Tuning an antibody against the Arf-GAP domain of AGD15

The target is the Arf-GAP domain of Arabidopsis thaliana AGD15, a probable ADP-ribosylation factor GTPase-activating protein: SKILEALLKHPDNRECADCRSKAPRWASVNLGIFICMQCSGIHRSLGVHISQVRSITLDTWLPDQVAFMKSTGNAKGNEYWESELPQHFERSSSDTFIRAKYSEKRWVSPGAIQP

The starting antibody Fv: VH: EVQLVQSGAEVKKPGASVKVSCKASGYGSYLRGIHWVRQAPGQGLEWIGGIYRVSGITIYRRKFQGRVTMTADTSTSTVYMELSSLRSEDTAVYYCARGILGALYYWGQGTLVTVSS VL: DVQVTQSPSSLSASVGDRVTITCRSSQSLLARNGKNALSWYLHKPGKAPQLLIYEASTRASGVPDRFSGSGSGTDFTLTISSLQPEDFATYYCMQKYEVPFTFGQGTKVEIK

Predicted complex (target, then binder):
């Protein structure tokens, strides 16, 4: 919990990985990203084989999950998932955007290595 | 507006190295890959490689493997391409470009590197 | 490696003509996201290349609508519906389907 709170203070993780809303309190522990509550609900709809959602506050975390968040975070994660995304793409907490991003891998660059 | 500004022209002797810089200004996204492309006189465009500056991951075309090094300085929003063991056939205009939407969307102005004895 | 081959190598045309340039890939460029990873560029001496078309058929911002792209899989076409004096240039296709990313040999368009 202390480690996760420190990670959330890092500039990279102050905004939701998907919609950029401030102060995300949820995470995808297999994707290594911090997300807001609204986007976390959409992530749950993708299926556990794509995204495994945890609350920073309400869930118990495994040490390996904490270590992975520490090694990844929103900047490294989105360098992979949003590599090809237009620079001024208008973001919203939308099922369409999140599904395109993670289920369709629409903006992953050829030759990229997932963190 | 995204702009990529490259360092100035260079004249080098065979066997030397050259380091070209590419600085993003404006609303540049730091999460996008920066690619390097060159054009030798009378030739077409040739992709050299690319760098993802957050992760530090580099990808080089095989013919340049061992002679090219791409690095990034995130504090200045600048990437560098260094080409060593220069030969006359390395004379070219070198471009940096940002990879967006499966294409090279924004381009630097180009840097002429001339290799002559 | 994926090779892309342009045709013709050069052409001469008059202002107002319809110009067609083809790009053929050694393998399909249709990615899992349903988009073809093929783009078209205009290049004039002394200037940086300019993106015209991405994802085979989508016009980049600010590109006149006389430029259009079509095709899917292995065969792609750039069409200039009514050639203008400023369209004298060399045109390149490029695949960004897999590393190494490769350009076609180029097509030089000369205005008569």
């Amino acid at each position: 919990s202390k480690i996760l709170e420190a990670l959330l203070k890092h500039p990279d993780n102050r905004e939701c990985a998907d919609c950029r809303s401030k102060a995300p309190r949820w995470a995808s522990v297999n994707l290594g990203i911090f997300i807001c509550m609204q986007c976390s609900g959409i992530h749950r709809s993708l299926g556990v084989h794509i995204s495994q959602v945890r609350s920073i506050t309400l869930d118990t975390w495994l040490p390996d999950q904490v270590a992975f968040m520490k090694s990844t975070g929103n900047a490294k994660g989105n360098e992979y998932w949003e590599s090809e995304l237009p620079q001024h793409f208008e973001r919203s907490s939308s099922d369409t955007f999140i599904r395109a991003k993670y289920s369709e891998k629409r903006w992953v660059s050829p030759g990229a290595i997932q963190p | 507006e995204v702009q990529l500004v490259q360092s100035g022209a260079e004249v080098k002797k065979p066997g030397a190295s050259v380091k070209v810089s590419c600085k993003a200004s404006g609303y540049g996204s730091y999460l996008r890959g920066i690619h390097w492309v060159r054009q030798a006189p009378g030739q077409g465009l040739e992709w050299i490689g690319g760098i993802y500056r957050v992760s530090g991951i580099t990808i080089y075309r095989r013919k340049f493997q061992g002679r090219v090094t791409m690095t990034a300085d995130t504090s200045t929003s600048t990437v560098y391409m260094e080409l060593s063991s220069l030969r006359s056939e390395d004379t070219a205009v070198y471009y940096c470009a940002r990879g967006i939407l499966g294409a090279l969307y924004y381009w630097g102005q180009g840097t002429l590197v001339t290799v002559s004895s | 490696d994926v090779q892309v081959t342009q045709s013709p190598s050069s052409l001469s045309a008059s202002v107002g003509d319809r110009v067609t340039i083809t790009c053929r890939s050694s393998q399909s460029l249709l990615a899992r996201n349903g988009k073809n990873a093929l783009s078209w560029y205009l290049h004039k001496p002394g200037k940086a290349p300019q993106l015209l078309i991405y994802e085979a058929s989508t016009r980049a911002s600010g590109v006149p609508d006389r430029f259009s792209g079509s095709g899917s899989g292995t065969d792609f076409t750039l069409t200039i519906s009514s050639l203008q004096p400023e369209d004298f240039a060399t045109y390149y296709c490029m695949q960004k389907y897999e590393v190494p990313f490769t350009f076609g040999q180029g097509t030089k368009v000369e205005i008569k």

The site spans a helical patch around Glu79, the Ser83 to His88 loop, and a stretch from Glu104 to Ile113. Antibody residues are marked HC (heavy chain) or LC (light chain) and numbered sequentially along each chain; unmarked residues belong to the target. All structures and outcomes here are computed rather than measured. Each candidate is built on and compared with the reference, the best design so far.

1. HC Leu31Thr + HC Gly102Arg is predicted to increase the antibody's affinity. In CDR-H1, threonine keeps leucine's contact with Ala75 and adds Glu79. In CDR-H3, arginine retains the backbone hydrogen bond to Glu84 and supplies a side chain that lies against Glu84 and Pro110. Either could explain the gain, and both enter the reference.

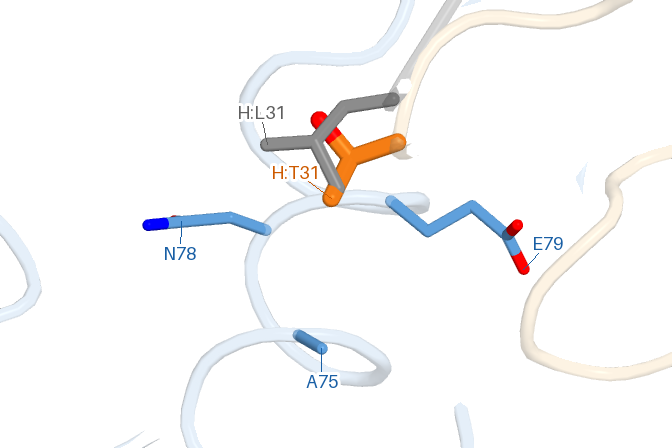
HC Leu31Thr beside Ala75, Asn78 and Glu79, with the old side chain gray, the new one orange and target residues blue. Only one of the repeated predictions is pictured each time, with dashes for its possible hydrogen bonds; the description keeps to bonds found in a majority of the models.

2. If HC Gly33Ile + LC Glu98Gln goes ahead, the candidate is expected to match the reference as a binder. Isoleucine reaches Ser83, which glycine does not, but hydrogen bonds to Glu82 and Ser109 disappear elsewhere, perhaps cancelling the benefit. LC position 98 only grazes Pro110 either way. Neither mutation is kept.

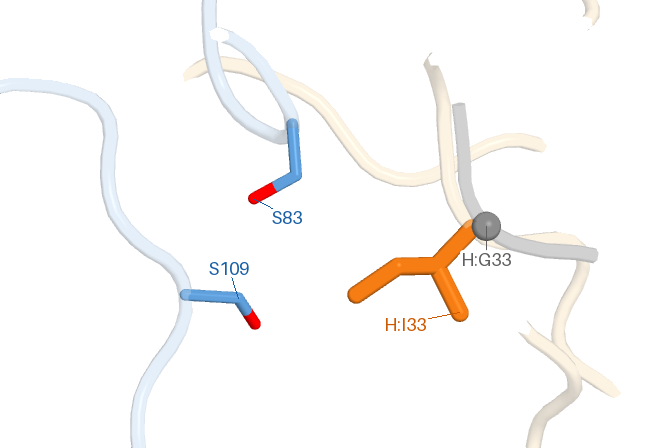
HC Gly33Ile with target Ser83 and Ser109.

3. With HC Arg32Lys + HC Arg53Pro + HC Ile100Val, the modelled hold on the target is essentially unchanged. Lysine preserves arginine's hydrogen bonds to the Glu82 and Leu85 backbone. Proline, lacking an amide hydrogen, gives up a backbone bond to Glu79, and valine keeps Leu85 but loses Glu84 and Pro86. New bonds to Gln87 elsewhere may compensate. The reference stands.

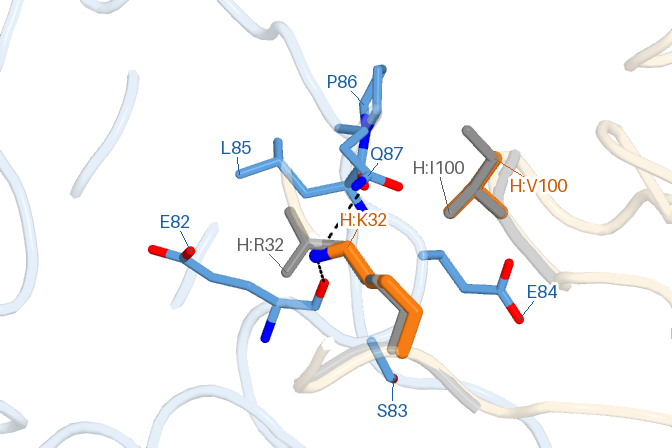
HC Arg32Lys + HC Ile100Val along target Glu82 to Gln87.

4. HC Arg32Lys + HC Tyr52Asn + HC Val54Arg greatly weakens predicted binding and is dropped. In the reference's CDR-H2, tyrosine touches Glu79 and bonds to Ser109, while valine nestles against Ala75, Lys76 and Glu79. The candidate cannot be placed reliably, so there are no new contacts to read. Since lysine was tolerated before, suspicion falls on the CDR-H2 mutations.

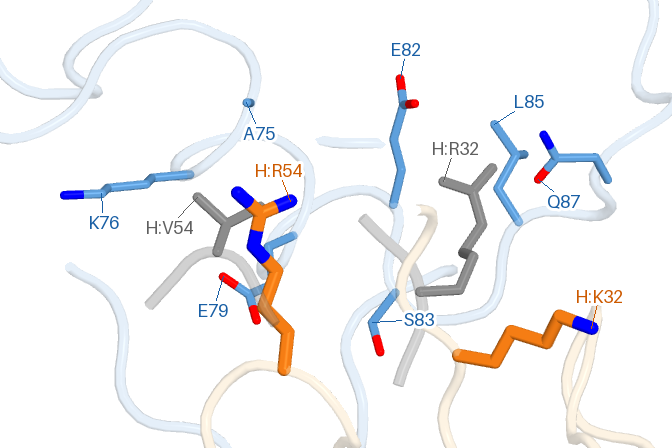
HC Arg32Lys + HC Val54Arg with target Ala75, Lys76, Glu79 and Glu82.

5. HC Arg32Lys + LC Glu98Gln is probably neutral for computed binding. Lysine again bonds to the Glu82 and Leu85 backbone, suggesting that either positively charged donor serves here. Glutamine stays at the fringe near Pro110. CDR-H1 gains contacts with Gln87 while CDR-H3 sheds some packing, and the reference stays.

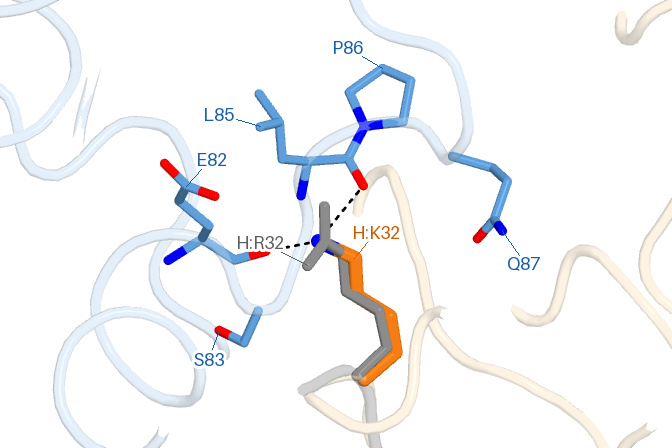
HC Arg32Lys near target Glu82, Ser83 and Leu85.

6. The HC Tyr52Lys + HC Ile100Tyr + LC Tyr97Ile change sharply decreases predicted affinity. Lysine trades the Ser109 hydrogen bond for one to Ser83, while HC Arg32 loses its Glu82 bond and Ser83 packing. The new tyrosine keeps isoleucine's contacts and adds a backbone bond to Glu84; LC position 97 remains peripheral. Lysine may disturb its neighbors, but the contacts hardly explain so large a drop. Nothing is kept.

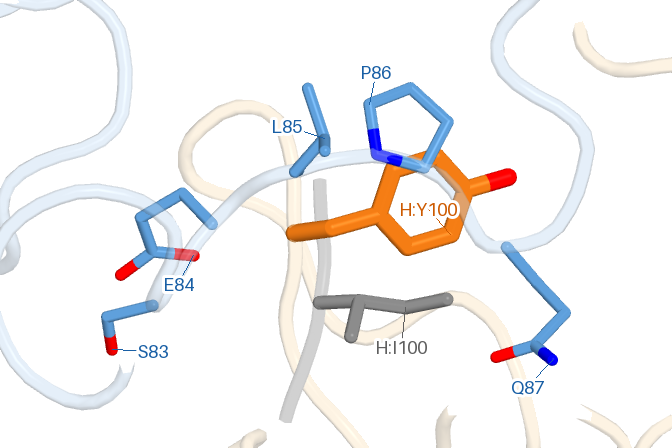
HC Ile100Tyr beside target Glu84, Leu85 and Pro86.

7. If HC Arg32Phe + HC Val54Tyr + HC Leu101Met goes in, the reference is expected to remain the better binder. Phenylalanine's side chain cannot donate arginine's hydrogen bonds and scarcely meets the target. Tyrosine loses valine's contact with Lys76. Methionine reproduces leucine's interactions with Glu84 and Pro86, making the aromatic mutations the likelier causes.

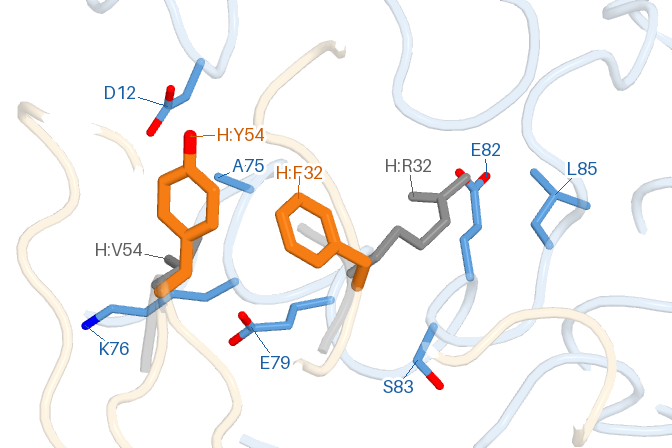
HC Val54Tyr + HC Arg32Phe with target Lys76, Glu79, Glu82 and Leu85.

8. With HC Tyr30Asn + HC Val54Tyr + HC Ile57Gly, the modelled hold loosens. Asparagine exchanges contacts with Asp12 and Ala75 for a bond to Gln87. Tyrosine at HC position 54 again misses Lys76, and glycine has no side chain to rest on Ile113. Lost nonpolar packing plausibly accounts for the result, and the candidate is set aside.

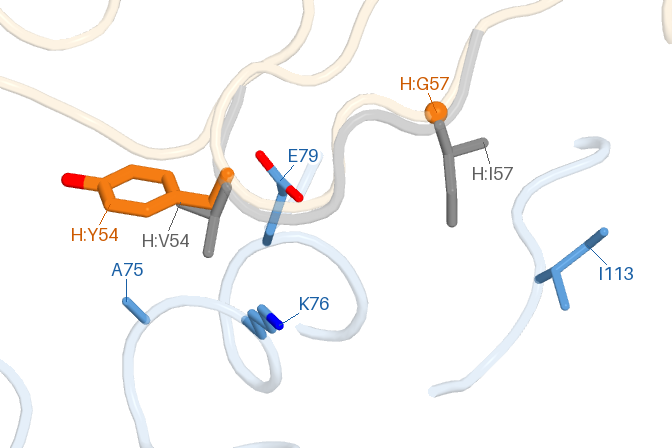
HC Val54Tyr + HC Ile57Gly with target Ala75, Lys76, Glu79 and Ile113.

9. HC Tyr30Thr + HC Ser55Thr + HC Arg102Gly weakens predicted binding and is not carried forward. HC Thr55 keeps serine's bonds to Glu79 and adds contact with Lys76. However, HC Thr30 lets go of Asp12 and Ala75, and glycine removes arginine's packing against Glu84 and Pro110. These losses seem to outweigh the gain.

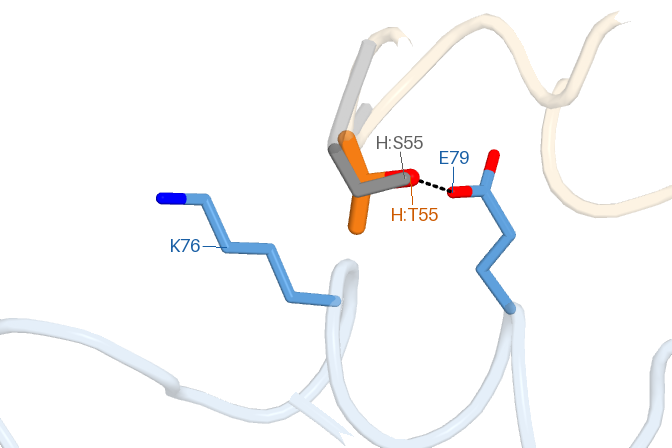
HC Ser55Thr beside target Lys76 and Glu79.

10. HC Gly33Ile + HC Tyr52Gly + LC Lys35Arg probably makes a slightly better binder, as modelled. Isoleucine gains Ser83, while glycine surrenders tyrosine's Glu79 packing and Ser109 bond. In CDR-L1, arginine approaches the like-charged Arg106, where lysine had no lasting contact. The contacts do not clearly explain the gain, though removing the ring may make room for isoleucine. This becomes the reference.

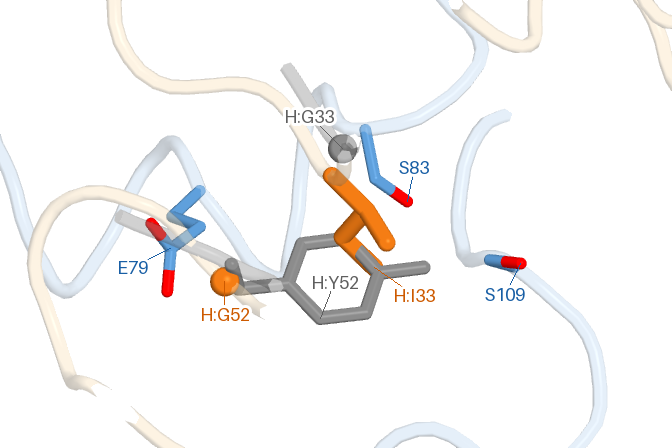
HC Tyr52Gly + HC Gly33Ile with target Glu79, Ser83 and Ser109.

11. The HC Arg98His + HC Ile100Arg + HC Arg102Asn change does not appreciably alter predicted affinity. Histidine loses only glancing contacts, and HC position 100 shifts from Pro86 to Gln87. Asparagine leaves Pro110 but retains the Glu84 bond, which comes from its backbone. New HC Tyr30 contacts may offset the losses. The reference is retained.

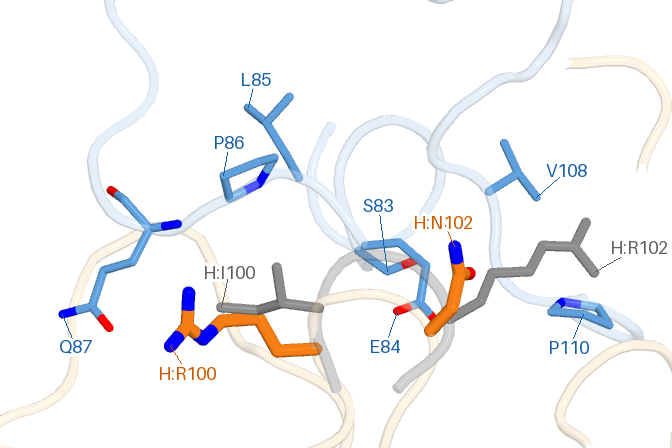
HC Ile100Arg + HC Arg102Asn near target Glu84, Pro86, Gln87 and Pro110.

12. If HC Ser55Thr + HC Gly99Ala + LC Ala31Arg goes ahead, the reference is expected to be outperformed as a binder. Threonine and alanine each add a methyl group: threonine presses against Lys76 and Glu79 while keeping serine's hydrogen bonds, and alanine settles against Glu84. LC Arg31 reaches the Lys105 and Arg106 backbone from a previously idle position. HC Arg102 also gains a salt bridge to Glu84. The contributions cannot be separated, and all three mutations join the reference.

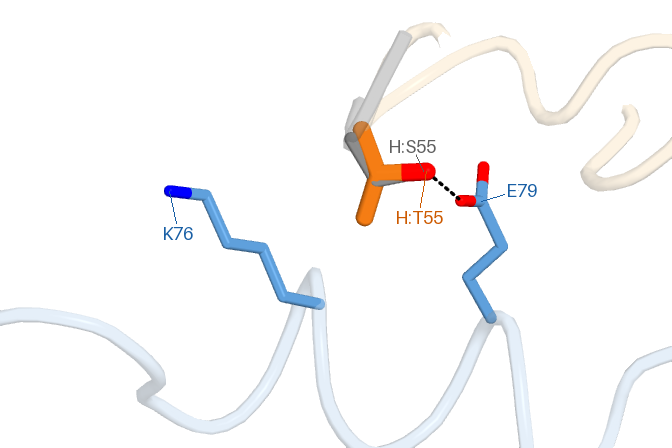
HC Ser55Thr with target Lys76 and Glu79.

13. With HC Gly52Arg + HC Arg98Asn + LC Phe101Ile, the computed hold loosens. The new arginine forms a salt bridge with Glu79, which glycine only skims. But asparagine forfeits the bonds HC Arg98 now makes to Leu85 and Gln87, and isoleucine loses phenylalanine's packing against Pro110. The added charge pair apparently cannot cover those costs, so the reference stays.

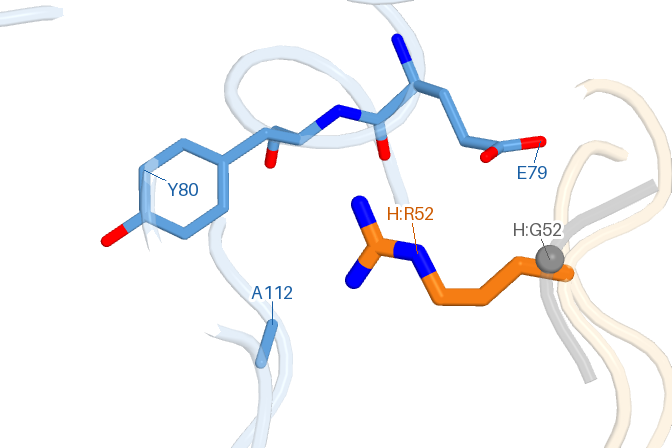
HC Gly52Arg near target Glu79, Tyr80 and Ala112.

14. HC Arg32His + HC Val54Lys + HC Ile59His weakens predicted binding and is discarded. HC His32 loses the salt bridge that arginine now makes with Glu82. Lysine gains one with Asp12 but gives up valine's packing against Glu79. HC His59 stays on Gly111, adding a hydrogen bond and contact with Ala112. The lost contacts on the helical patch may matter more than these additions.

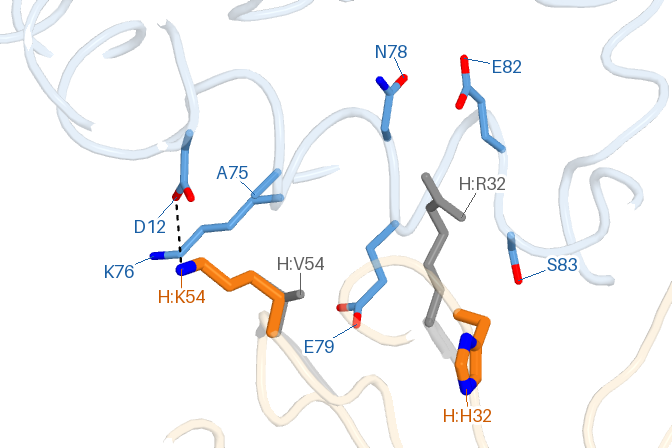
HC Val54Lys + HC Arg32His with target Asp12, Glu79 and Glu82.

15. HC Tyr30Thr + HC Ile100Val is probably a neutral change for modelled binding. HC Tyr30 has no stable target contact in this reference, so threonine has little to lose. Valine still reaches Pro86, suggesting that isoleucine's extra carbon is dispensable. Neither mutation is adopted.

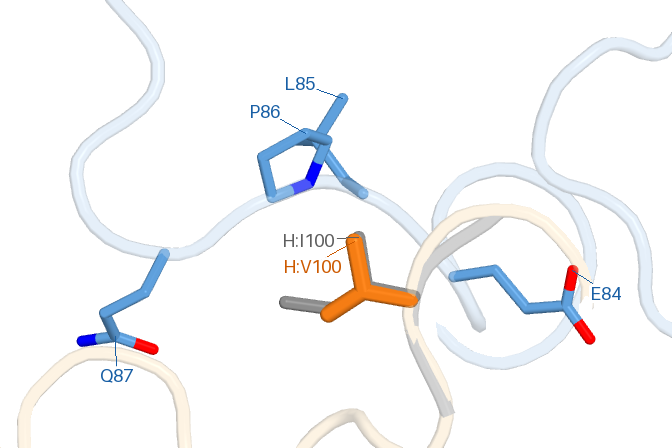
HC Ile100Val along target Glu84 to Gln87.

16. The HC Tyr30Thr + HC Arg32Lys change leaves predicted affinity about the same. HC position 30 stays off the target. Lysine replaces arginine's Glu82 salt bridge and Glu79 packing with bonds to the Glu82 and Leu85 backbone and contact with Ser83, apparently an even trade. The reference stands.

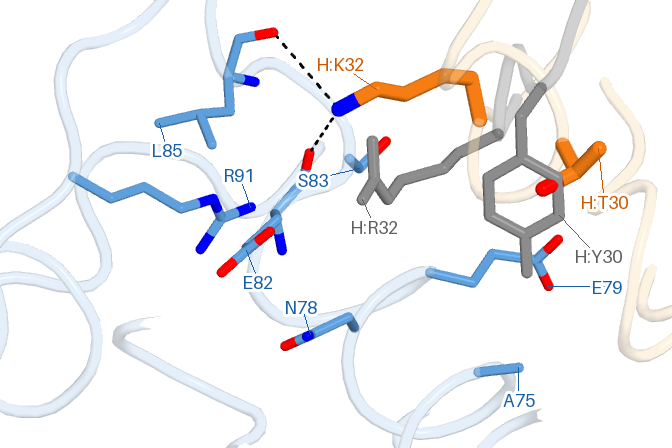
HC Arg32Lys + HC Tyr30Thr with target Glu79, Glu82, Ser83 and Leu85.

The best design is candidate 12, predicted to bind far better than the start. It carries HC Leu31Thr + HC Gly33Ile + HC Tyr52Gly + HC Ser55Thr + HC Gly99Ala + HC Gly102Arg + LC Ala31Arg + LC Lys35Arg.

Its sequence: VH: EVQLVQSGAEVKKPGASVKVSCKASGYGSYTRIIHWVRQAPGQGLEWIGGIGRVTGITIYRRKFQGRVTMTADTSTSTVYMELSSLRSEDTAVYYCARAILRALYYWGQGTLVTVSS VL: DVQVTQSPSSLSASVGDRVTITCRSSQSLLRRNGRNALSWYLHKPGKAPQLLIYEASTRASGVPDRFSGSGSGTDFTLTISSLQPEDFATYYCMQKYEVPFTFGQGTKVEIK

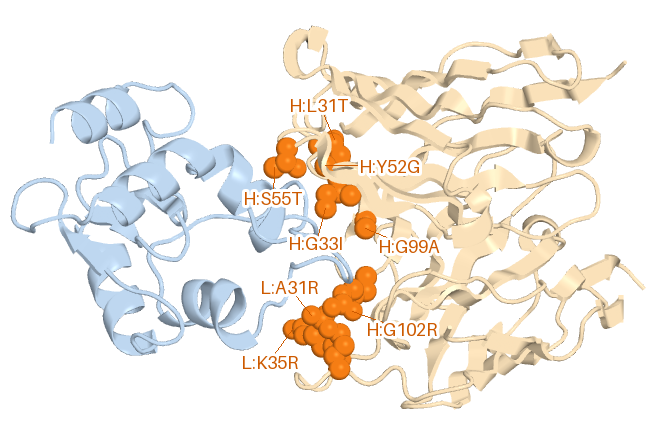
The final complex, with the target pale blue, the antibody pale orange and side chains that differ from the start as orange spheres.

The predictions favor a binder built around Glu79 and Glu84. HC positions 53 to 55 hold Glu79 through backbone hydrogen bonds, with compact, branched HC Val54 and HC Thr55 fitting against the helix. Glu84 is enclosed by HC Ala99, the HC Leu101 backbone, and the positive charges of HC Arg102 and LC Lys96.

Around these anchors, the favored pattern has arginine or lysine at HC position 32 near Glu82, HC Arg98 bonding to Leu85 and Gln87, and nonpolar side chains on Ser83, Pro110 and Ile113. In CDR-L1, long arginines reach Glu104 and the Lys105 and Arg106 backbone.

The predictions discourage large residues at HC position 54, positive charge at HC position 52, and rings at HC position 32. Because every mutation is tested alongside others, these preferences remain inferences.